# Designing a minibinder against a Vibrio DUF3800 domain-containing protein

Target sequence: MFLPIFSHACVIDRPNYRERYSEVYEDKWQLCRSAYQILVERALKFVRSMEGTKLIVHVEKTGRKEDKKIQDYHNVLRAQGMEFNASRSAIYSPVEGEEVARFVTKNVIFQSKESRLMQLADVVLYPVIKGGYDKEYPPYKLLAKNNLIIDAHVKDVRKMGVKYYCFAKP

Starting binder: MYLYIIPDGKPPLAGLFLNDKKYEKLKNLKKYKKELEKTDDIEEQIEIAEKIIKVLKEAAEEAQQ

In silico complex, binder last:
Amino acid sequence: MFLPIFSHACVIDRPNYRERYSEVYEDKWQLCRSAYQILVERALKFVRSMEGTKLIVHVEKTGRKEDKKIQDYHNVLRAQGMEFNASRSAIYSPVEGEEVARFVTKNVIFQSKESRLMQLADVVLYPVIKGGYDKEYPPYKLLAKNNLIIDAHVKDVRKMGVKYYCFAKP
Amino acid sequence: MYLYIIPDGKPPLAGLFLNDKKYEKLKNLKKYKKELEKTDDIEEQIEIAEKIIKVLKEAAEEAQQ
């Protein structure tokens, strides 16, 4: 079994997101929380589909307050699974908290900007973002051609692949 | 075992699925990102992307050892 390095992303168009959710509840963290939950949920589903047993999350350090908020979201996801239970966002496919806790380790590992893995995420994320706006962007096409995007490794791209959220105009 | 990475506060977020191996061949990535951000030239975009892909493939080979 080949366990490659490949990219995954949840890309959110901020202007359309703000327009769609323009009420005063735009917490600075609402967008980040949505993306985090989508990514962890899809990563968990992928690990499960590969018969893996553990998902360890590493996040780039951004600040003590920001890092704590990410760890808090992580804890909620492991405990409850469905942070948006009342509405069930279209970008969030719920996994029960018990299942999250079985696969996803308790602590987020915060890494500095000097981490080569954080630099890798950053460099592959750029073309994946551009590919949501321009599917002919050559770096994106080359990543896709080389099976370096998670879409090539999942059965249902809509549910388990890269997510481009709020790309349709409201 | 997989690694997931979230860059600072920006939408979008990125994730990578890696095993727990050391990845010593991950070099020059900041440089390549800066180069991509500066160019709209298709040939330069392809050249930079090929360098990035080479780094990714070498890291994947290292992880298999």

All structures and binding outcomes here are computed predictions, not experimental measurements.

## N19V

What does valine do in place of the binder's loop residue Asn19?

Result: Predicted affinity falls. Asn19 has no stable contact, while valine meets target Pro4. However, binder Leu13 loses its backbone hydrogen bond to target Cys10, which may outweigh the gain. The starting design stays.

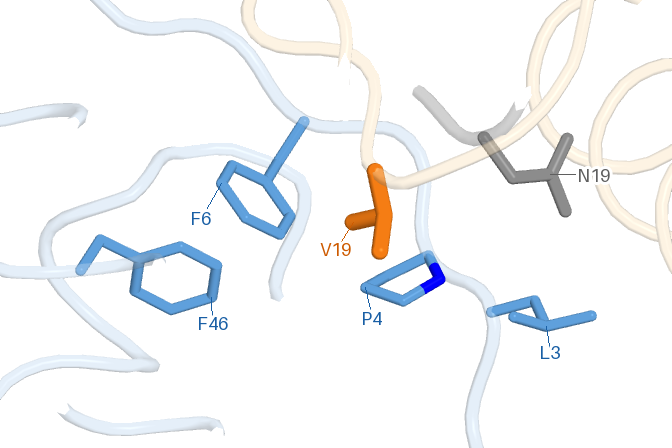
N19V near target Pro4 and Phe6, with the old side chain gray, the new one orange and target residues blue. Only one of the repeated predictions is pictured each time, with dashes for its possible hydrogen bonds; a bond that most other predictions lack is treated as absent in the text.

## P11E/E37V

What if the binder's loop Pro11 becomes glutamate and its helical Glu37 becomes valine?

Result: The ranking is essentially unchanged. Glu11 gives up proline's contacts with target Ile12, Arg14 and Leu31, while Val37 still rests on target Tyr126. The contacts do not explain why the loss is tolerated, and neither substitution is kept.

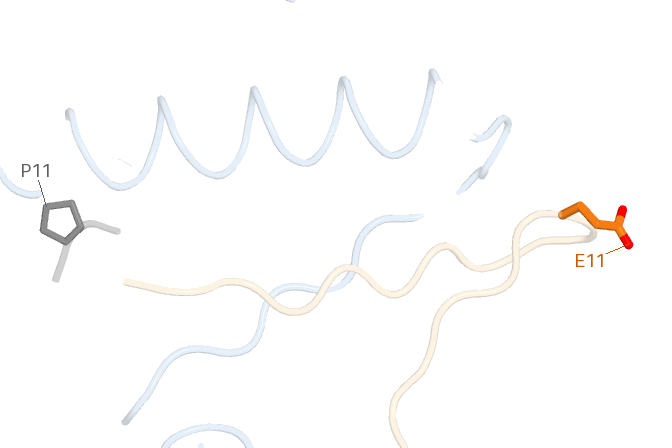
P11E, with the old binder laid onto the new pose and no target residue close enough to draw.

## L26G

How does the binder fare with glycine replacing loop residue Leu26?

Result: The variant ranks higher and becomes the best design so far. Leucine lies against target Arg116, Leu117 and Leu120, whereas glycine only grazes Arg116. Lost packing cannot explain a gain, but glycine's flexibility may let the loop settle more comfortably.

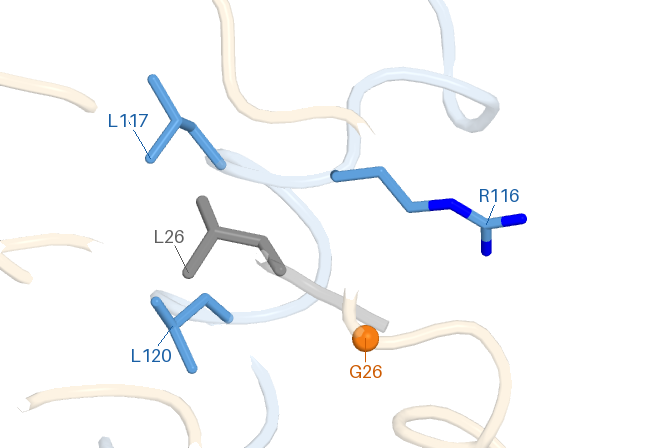
L26G beside target Arg116, Leu117 and Leu120.

## I6T/G15R

What happens with threonine at position 6 in the binder's first strand and arginine at 15 in its second?

Result: The modelled interaction gets weaker, and the pose changes. Thr6 loses isoleucine's contacts with target Glu60, Met118, Ala121 and Asp122. Arg15 reaches target Ile56 and His58, abandoning glycine's backbone hydrogen bond to target His8. Arginine may be too large for the original pairing, though either substitution could be responsible.

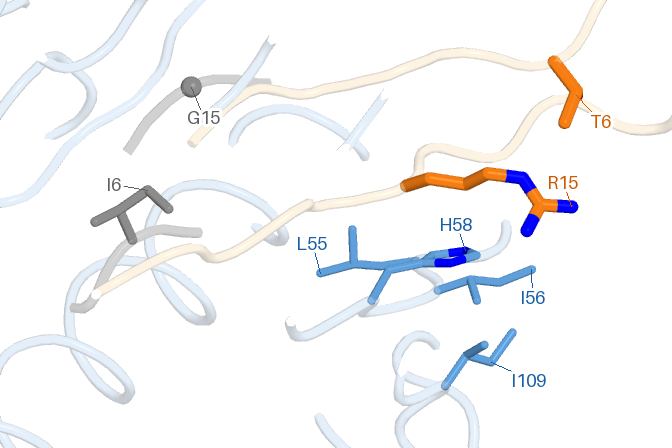
I6T/G15R near target Ile56 and His58, with the old binder laid onto the new pose.

## I6G/L16I

And if binder Ile6 becomes glycine while Leu16, in the second strand, becomes isoleucine?

Result: Predicted affinity holds about level, and the pair is not kept. Gly6 only brushes target Glu60, and residue 16 makes marginal contact before and after. A large hydrophobic side chain at 6 therefore seems dispensable.

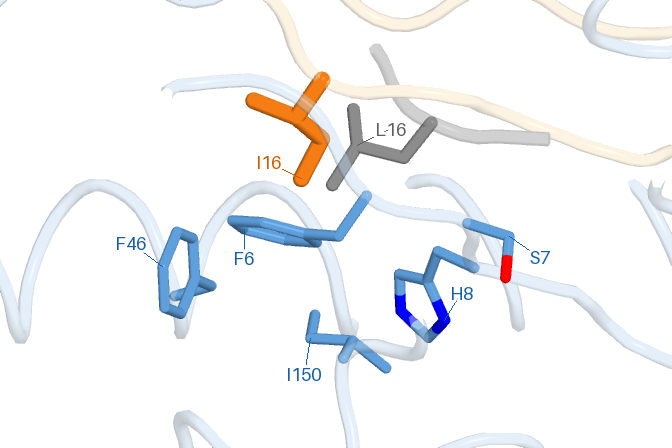
L16I near target Phe6, Ser7 and His8.

## Y2R/D20A

What comes of arginine at the binder's first-strand position 2 and alanine at loop position 20?

Result: The pair is predicted to boost binding and is carried forward. Arg2 keeps tyrosine's packing against target Ile56 and His58 and adds a hydrogen bond to His58, as its long stem and polar tip allow. Ala20 skims target Leu117, where aspartate had no stable contact, and binder Lys25 gains a backbone hydrogen bond to target Arg116. Either substitution may contribute.

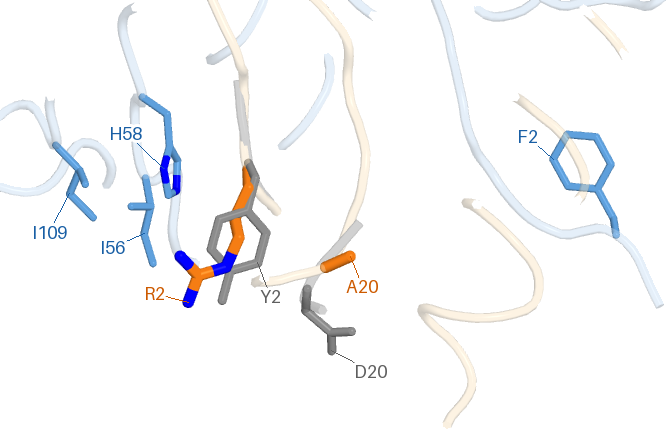
Y2R/D20A with target Phe2, Ile56, His58 and Ile109.

## F17H/E24D

How do histidine at the binder's second-strand position 17 and aspartate at loop position 24 compare?

Result: The variant ranks about the same and is set aside. His17 retains the backbone hydrogen bond to target Phe6 and packing on Phe6 and Ala43, but loses target His8, Phe46 and Ile150. Residue 24 remains peripheral. Phenylalanine's full reach appears unnecessary.

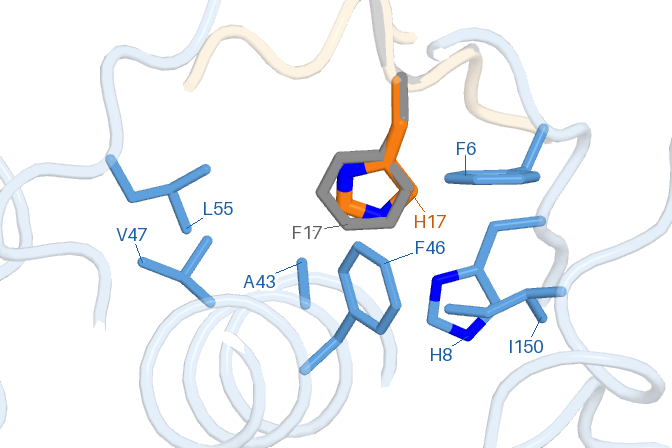
F17H among target Phe6, His8, Ala43 and Phe46.

## L3K/L36I

What if the binder's first-strand Leu3 becomes lysine and its helical Leu36 becomes isoleucine?

Result: Predicted affinity falls sharply, with a shifted pose. Lys3 still touches target His58 but loses leucine's packing on target Val40 and backbone hydrogen bonds to Ile56 and His58. Ile36 keeps target Tyr126 but loses Pro127 and Pro139. A charge in a hydrophobic site plausibly upsets the strand pairing, though the effects are not separated.

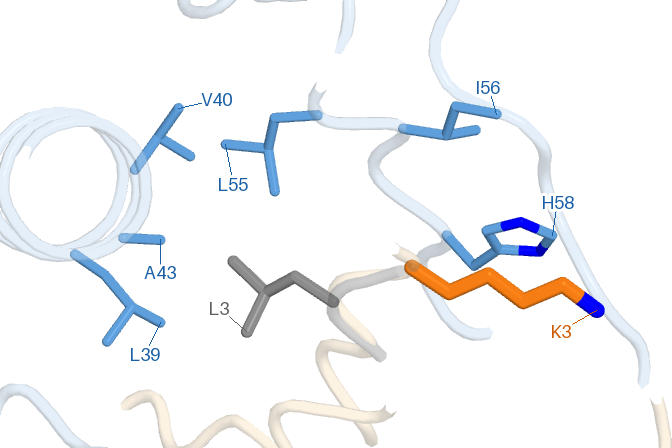
L3K near target Val40, Ile56 and His58.

## I6L/A59Q

What follows from leucine at binder position 6 and glutamine at 59, in the second helix?

Result: The variant ranks lower. Leu6 touches the same residues as isoleucine, and Gln59 presses on target Ile5, Leu117 and Leu120. Meanwhile, binder Lys25 loses its bond to target Arg116, and binder Lys30 its salt bridge to target Glu114. A larger, polar residue at 59 may crowd this hydrophobic patch.

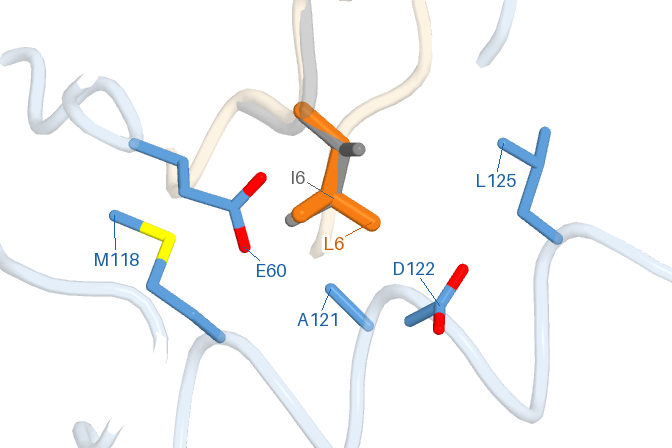
I6L beside target Glu60, Met118, Ala121 and Asp122.

## I6N/L16I/F17L

How does the binder respond to asparagine at 6, isoleucine at 16 and leucine at 17, all in its strands?

Result: The modelled interaction gets stronger, making this the best design so far. Asn6 hydrogen-bonds to target Glu60 and Asp122, acidic groups that isoleucine could only lean against. Ile16 keeps target Leu120 and Ala121, and Leu17 keeps target Phe6, Ala43 and Phe46. The new hydrogen bonds are an appealing explanation, but the credit belongs to the trio.

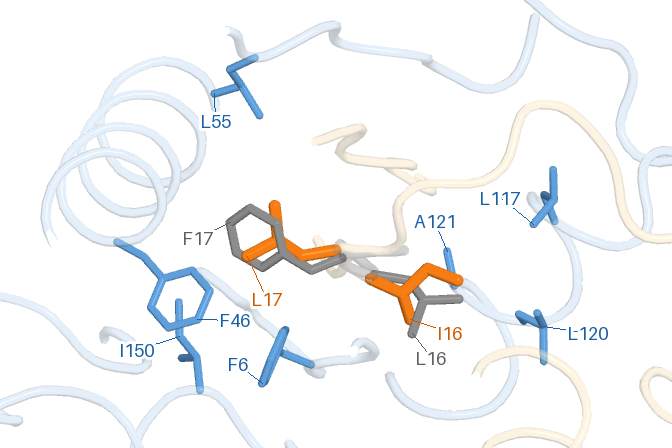
L16I and F17L near target Phe6, Phe46, Leu120 and Ala121.

## L17I/K33F

What about isoleucine at binder position 17 with phenylalanine at 33, in the first helix?

Result: The variant ranks far worse. The model cannot place the binder reliably, so new contacts are unknown. Phenylalanine cannot form Lys33's salt bridge with target Asp122, and isoleucine's branching near the backbone may fit poorly at 17.

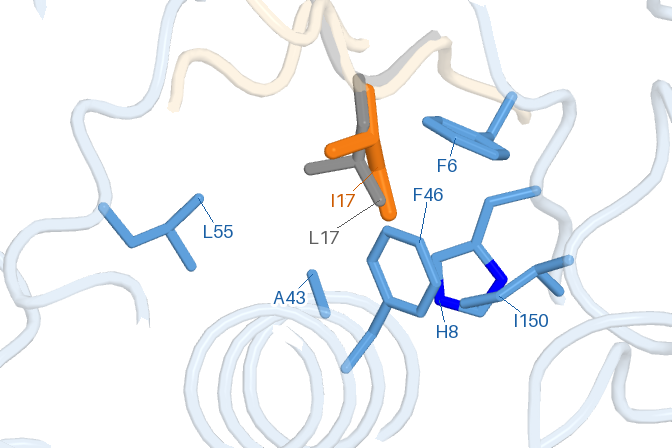
L17I with target Phe6, Ala43 and Phe46.

## L3T

What does threonine alone do at the binder's strand position 3?

Result: It is predicted to diminish binding. Thr3 only grazes target His8 and His58, losing leucine's Val40 contact and strand hydrogen bonds. Together with the lysine variant, this suggests that a sizeable hydrophobic side chain holds the strand in place.

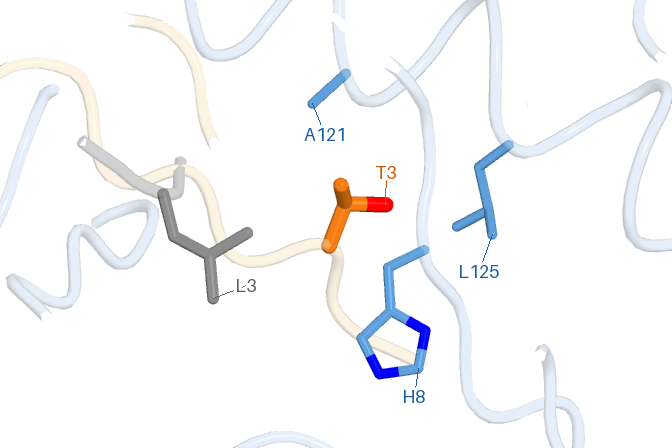
L3T near target His8, Ala121 and Leu125, with the old binder laid onto the new pose.

## L17V

How does valine compare with the binder's Leu17?

Result: Predicted affinity falls. Val17 stays bonded to target Phe6 but no longer reaches Ala43 or Phe46. Phenylalanine, histidine and leucine all reach Ala43, and none branches at the first side-chain carbon as valine and isoleucine do, so shape may matter more than hydrophobicity.

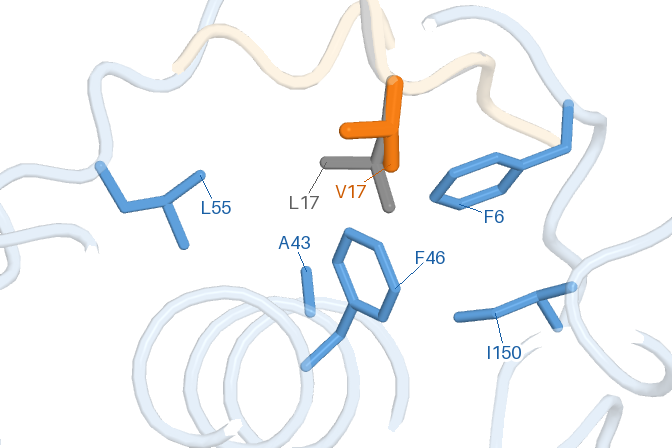
L17V facing target Phe6, Ala43 and Phe46.

## L29Q

What if Leu29, in the binder's first helix, becomes glutamine?

Result: The variant ranks lower. Gln29 keeps target Gln119 and hydrogen-bonds to the backbone of target Arg116, but loses Leu120 and Val123. The bonds from binder Lys25 to Arg116 and Lys30 to Glu114 also disappear. The new polar contact apparently cannot repay these losses.

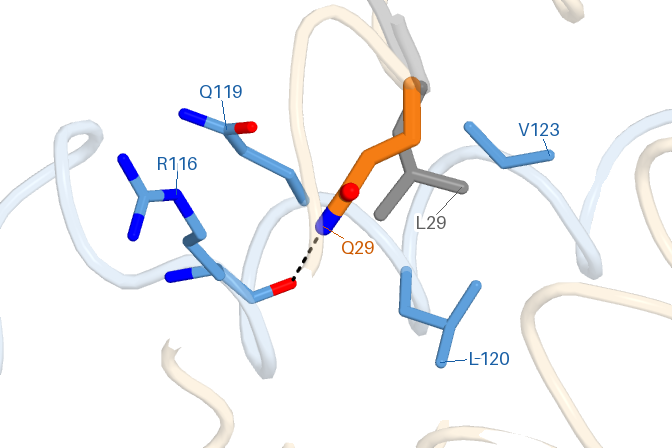
L29Q beside target Arg116, Gln119, Leu120 and Val123.

## K33R/L56I

What do conservative swaps in the binder's helices, arginine at 33 and isoleucine at 56, bring?

Result: The modelled interaction gets weaker. Arg33 keeps the salt bridge to target Asp122 and adds its backbone, Val123 and Tyr126 as partners, while Ile56 adds target Leu148. Losses elsewhere, including binder Leu29 against Val123, may offset these gains, but the cause is unclear.

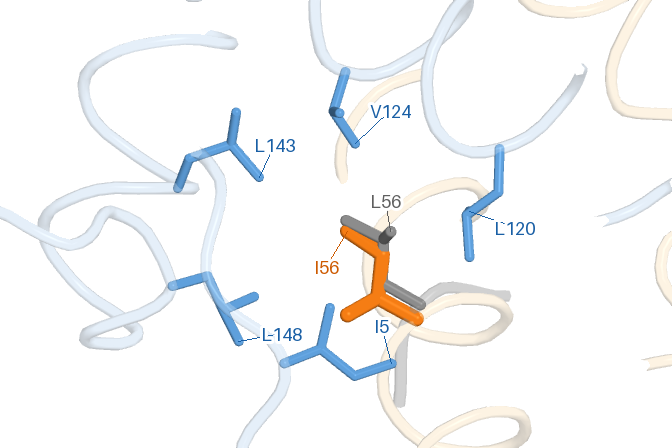
L56I among target Ile5, Leu120, Val124 and Leu148.

## R2L

How does leucine fare in place of the binder's strand residue Arg2?

Result: Predicted affinity drops steeply. Leu2 touches target His58 and Leu117 but loses Ile56 and the His58 hydrogen bond. Neighboring binder Tyr4 also changes partners, suggesting a disturbance along the strand.

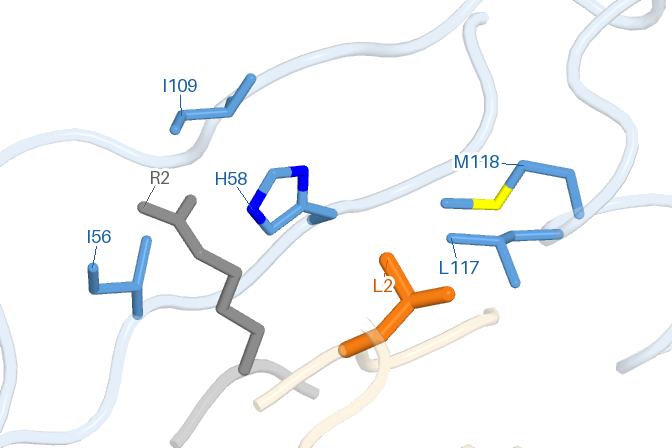
R2L near target Ile56, His58 and Leu117.

## I5Y/P12L/E37F

What happens with tyrosine at the binder's strand position 5, leucine at loop position 12 and phenylalanine at helical position 37?

Result: The variant ranks much lower, and the pose shifts. Ile5 sits among target Tyr36, Leu39, Val57 and Val59, with backbone bonds to His58 and Glu60, whereas Tyr5 meets only Lys28. Leu12 trades proline's partners for target Ile12 and Leu31, and Phe37 stays on Tyr126. Tyrosine may overfill the pocket, though no substitution is isolated.

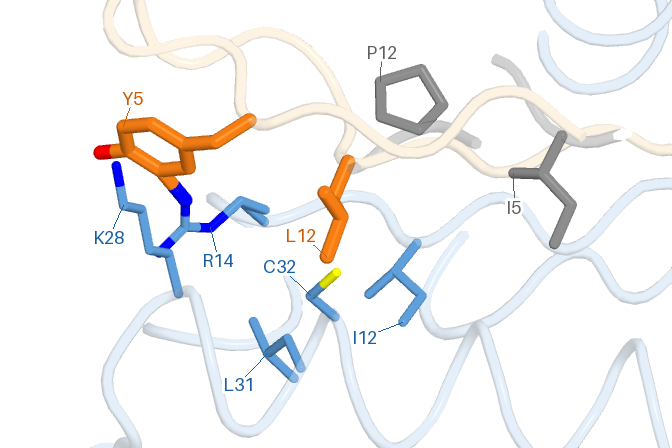
I5Y and P12L near target Ile12, Lys28 and Leu31, with the old binder laid onto the new pose.

## Y4I/K10F

What if the binder's strand Tyr4 becomes isoleucine and its loop Lys10 becomes phenylalanine?

Result: The pair is predicted to diminish binding. Ile4 keeps tyrosine's partners and adds target Ala121. Phe10 loses target Lys28, keeps Cys32 and gains a backbone bond to Arg14. Binder Asn6 loses its hydrogen bond to target Glu60, a possible cause.

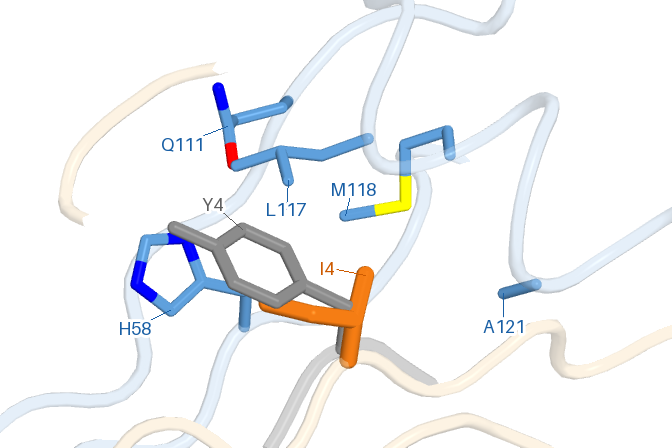
Y4I beside target His58, Leu117, Met118 and Ala121.

## R2G

What does glycine do at binder position 2?

Result: The variant ranks worse. Gly2 scarcely reaches target Ile56 and His58, and the side-chain hydrogen bond is gone. As with leucine, this suggests that arginine's length and polar tip are useful here.

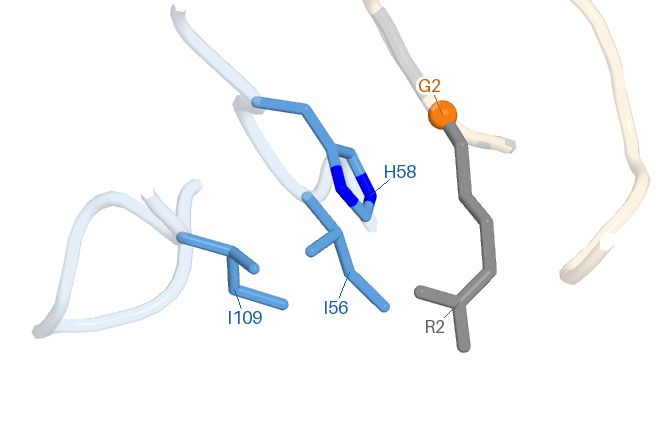
R2G near target Ile56, His58 and Ile109.

## What this target wants from a binder

The best design overall carries Y2R/I6N/L16I/F17L/D20A/L26G. It ranks far higher than the start, with a confidently predicted interface.

Final sequence: MRLYINPDGKPPLAGILLNAKKYEKGKNLKKYKKELEKTDDIEEQIEIAEKIIKVLKEAAEEAQQ

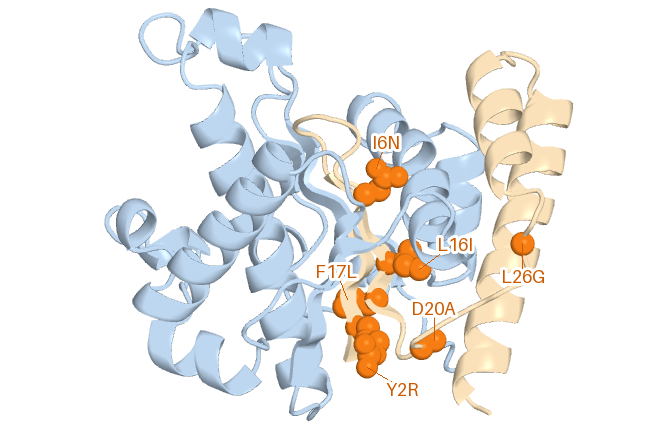
The final complex, with the target pale blue, the binder pale orange and side chains that differ from the start as orange spheres.

The predictions favor two binder strands paired with the target's backbone, one along Lys54 to Glu60 and the other along Phe6 to Cys10. In the first, they favor a long hydrogen-bond donor at 2 for target His58, aliphatic residues at 3 and 5, and asparagine at 6 for target Glu60 and Asp122. In the second, they favor glycine at 15 and a side chain like leucine at 17 that reaches target Ala43.

Elsewhere, the models favor glycine at binder position 26, leucine at 29 against target Leu120 and Val123, and lysine at 33 opposite target Asp122. They disfavor polar residues at 3 and 29, valine at 17 and 19, and leucine or glycine at 2. Bulk at 5, 15 and 59 also looks risky, though it was tried only in combinations. Added contacts alone do not ensure higher predicted affinity, and variants that break the strand pairing consistently rank lower.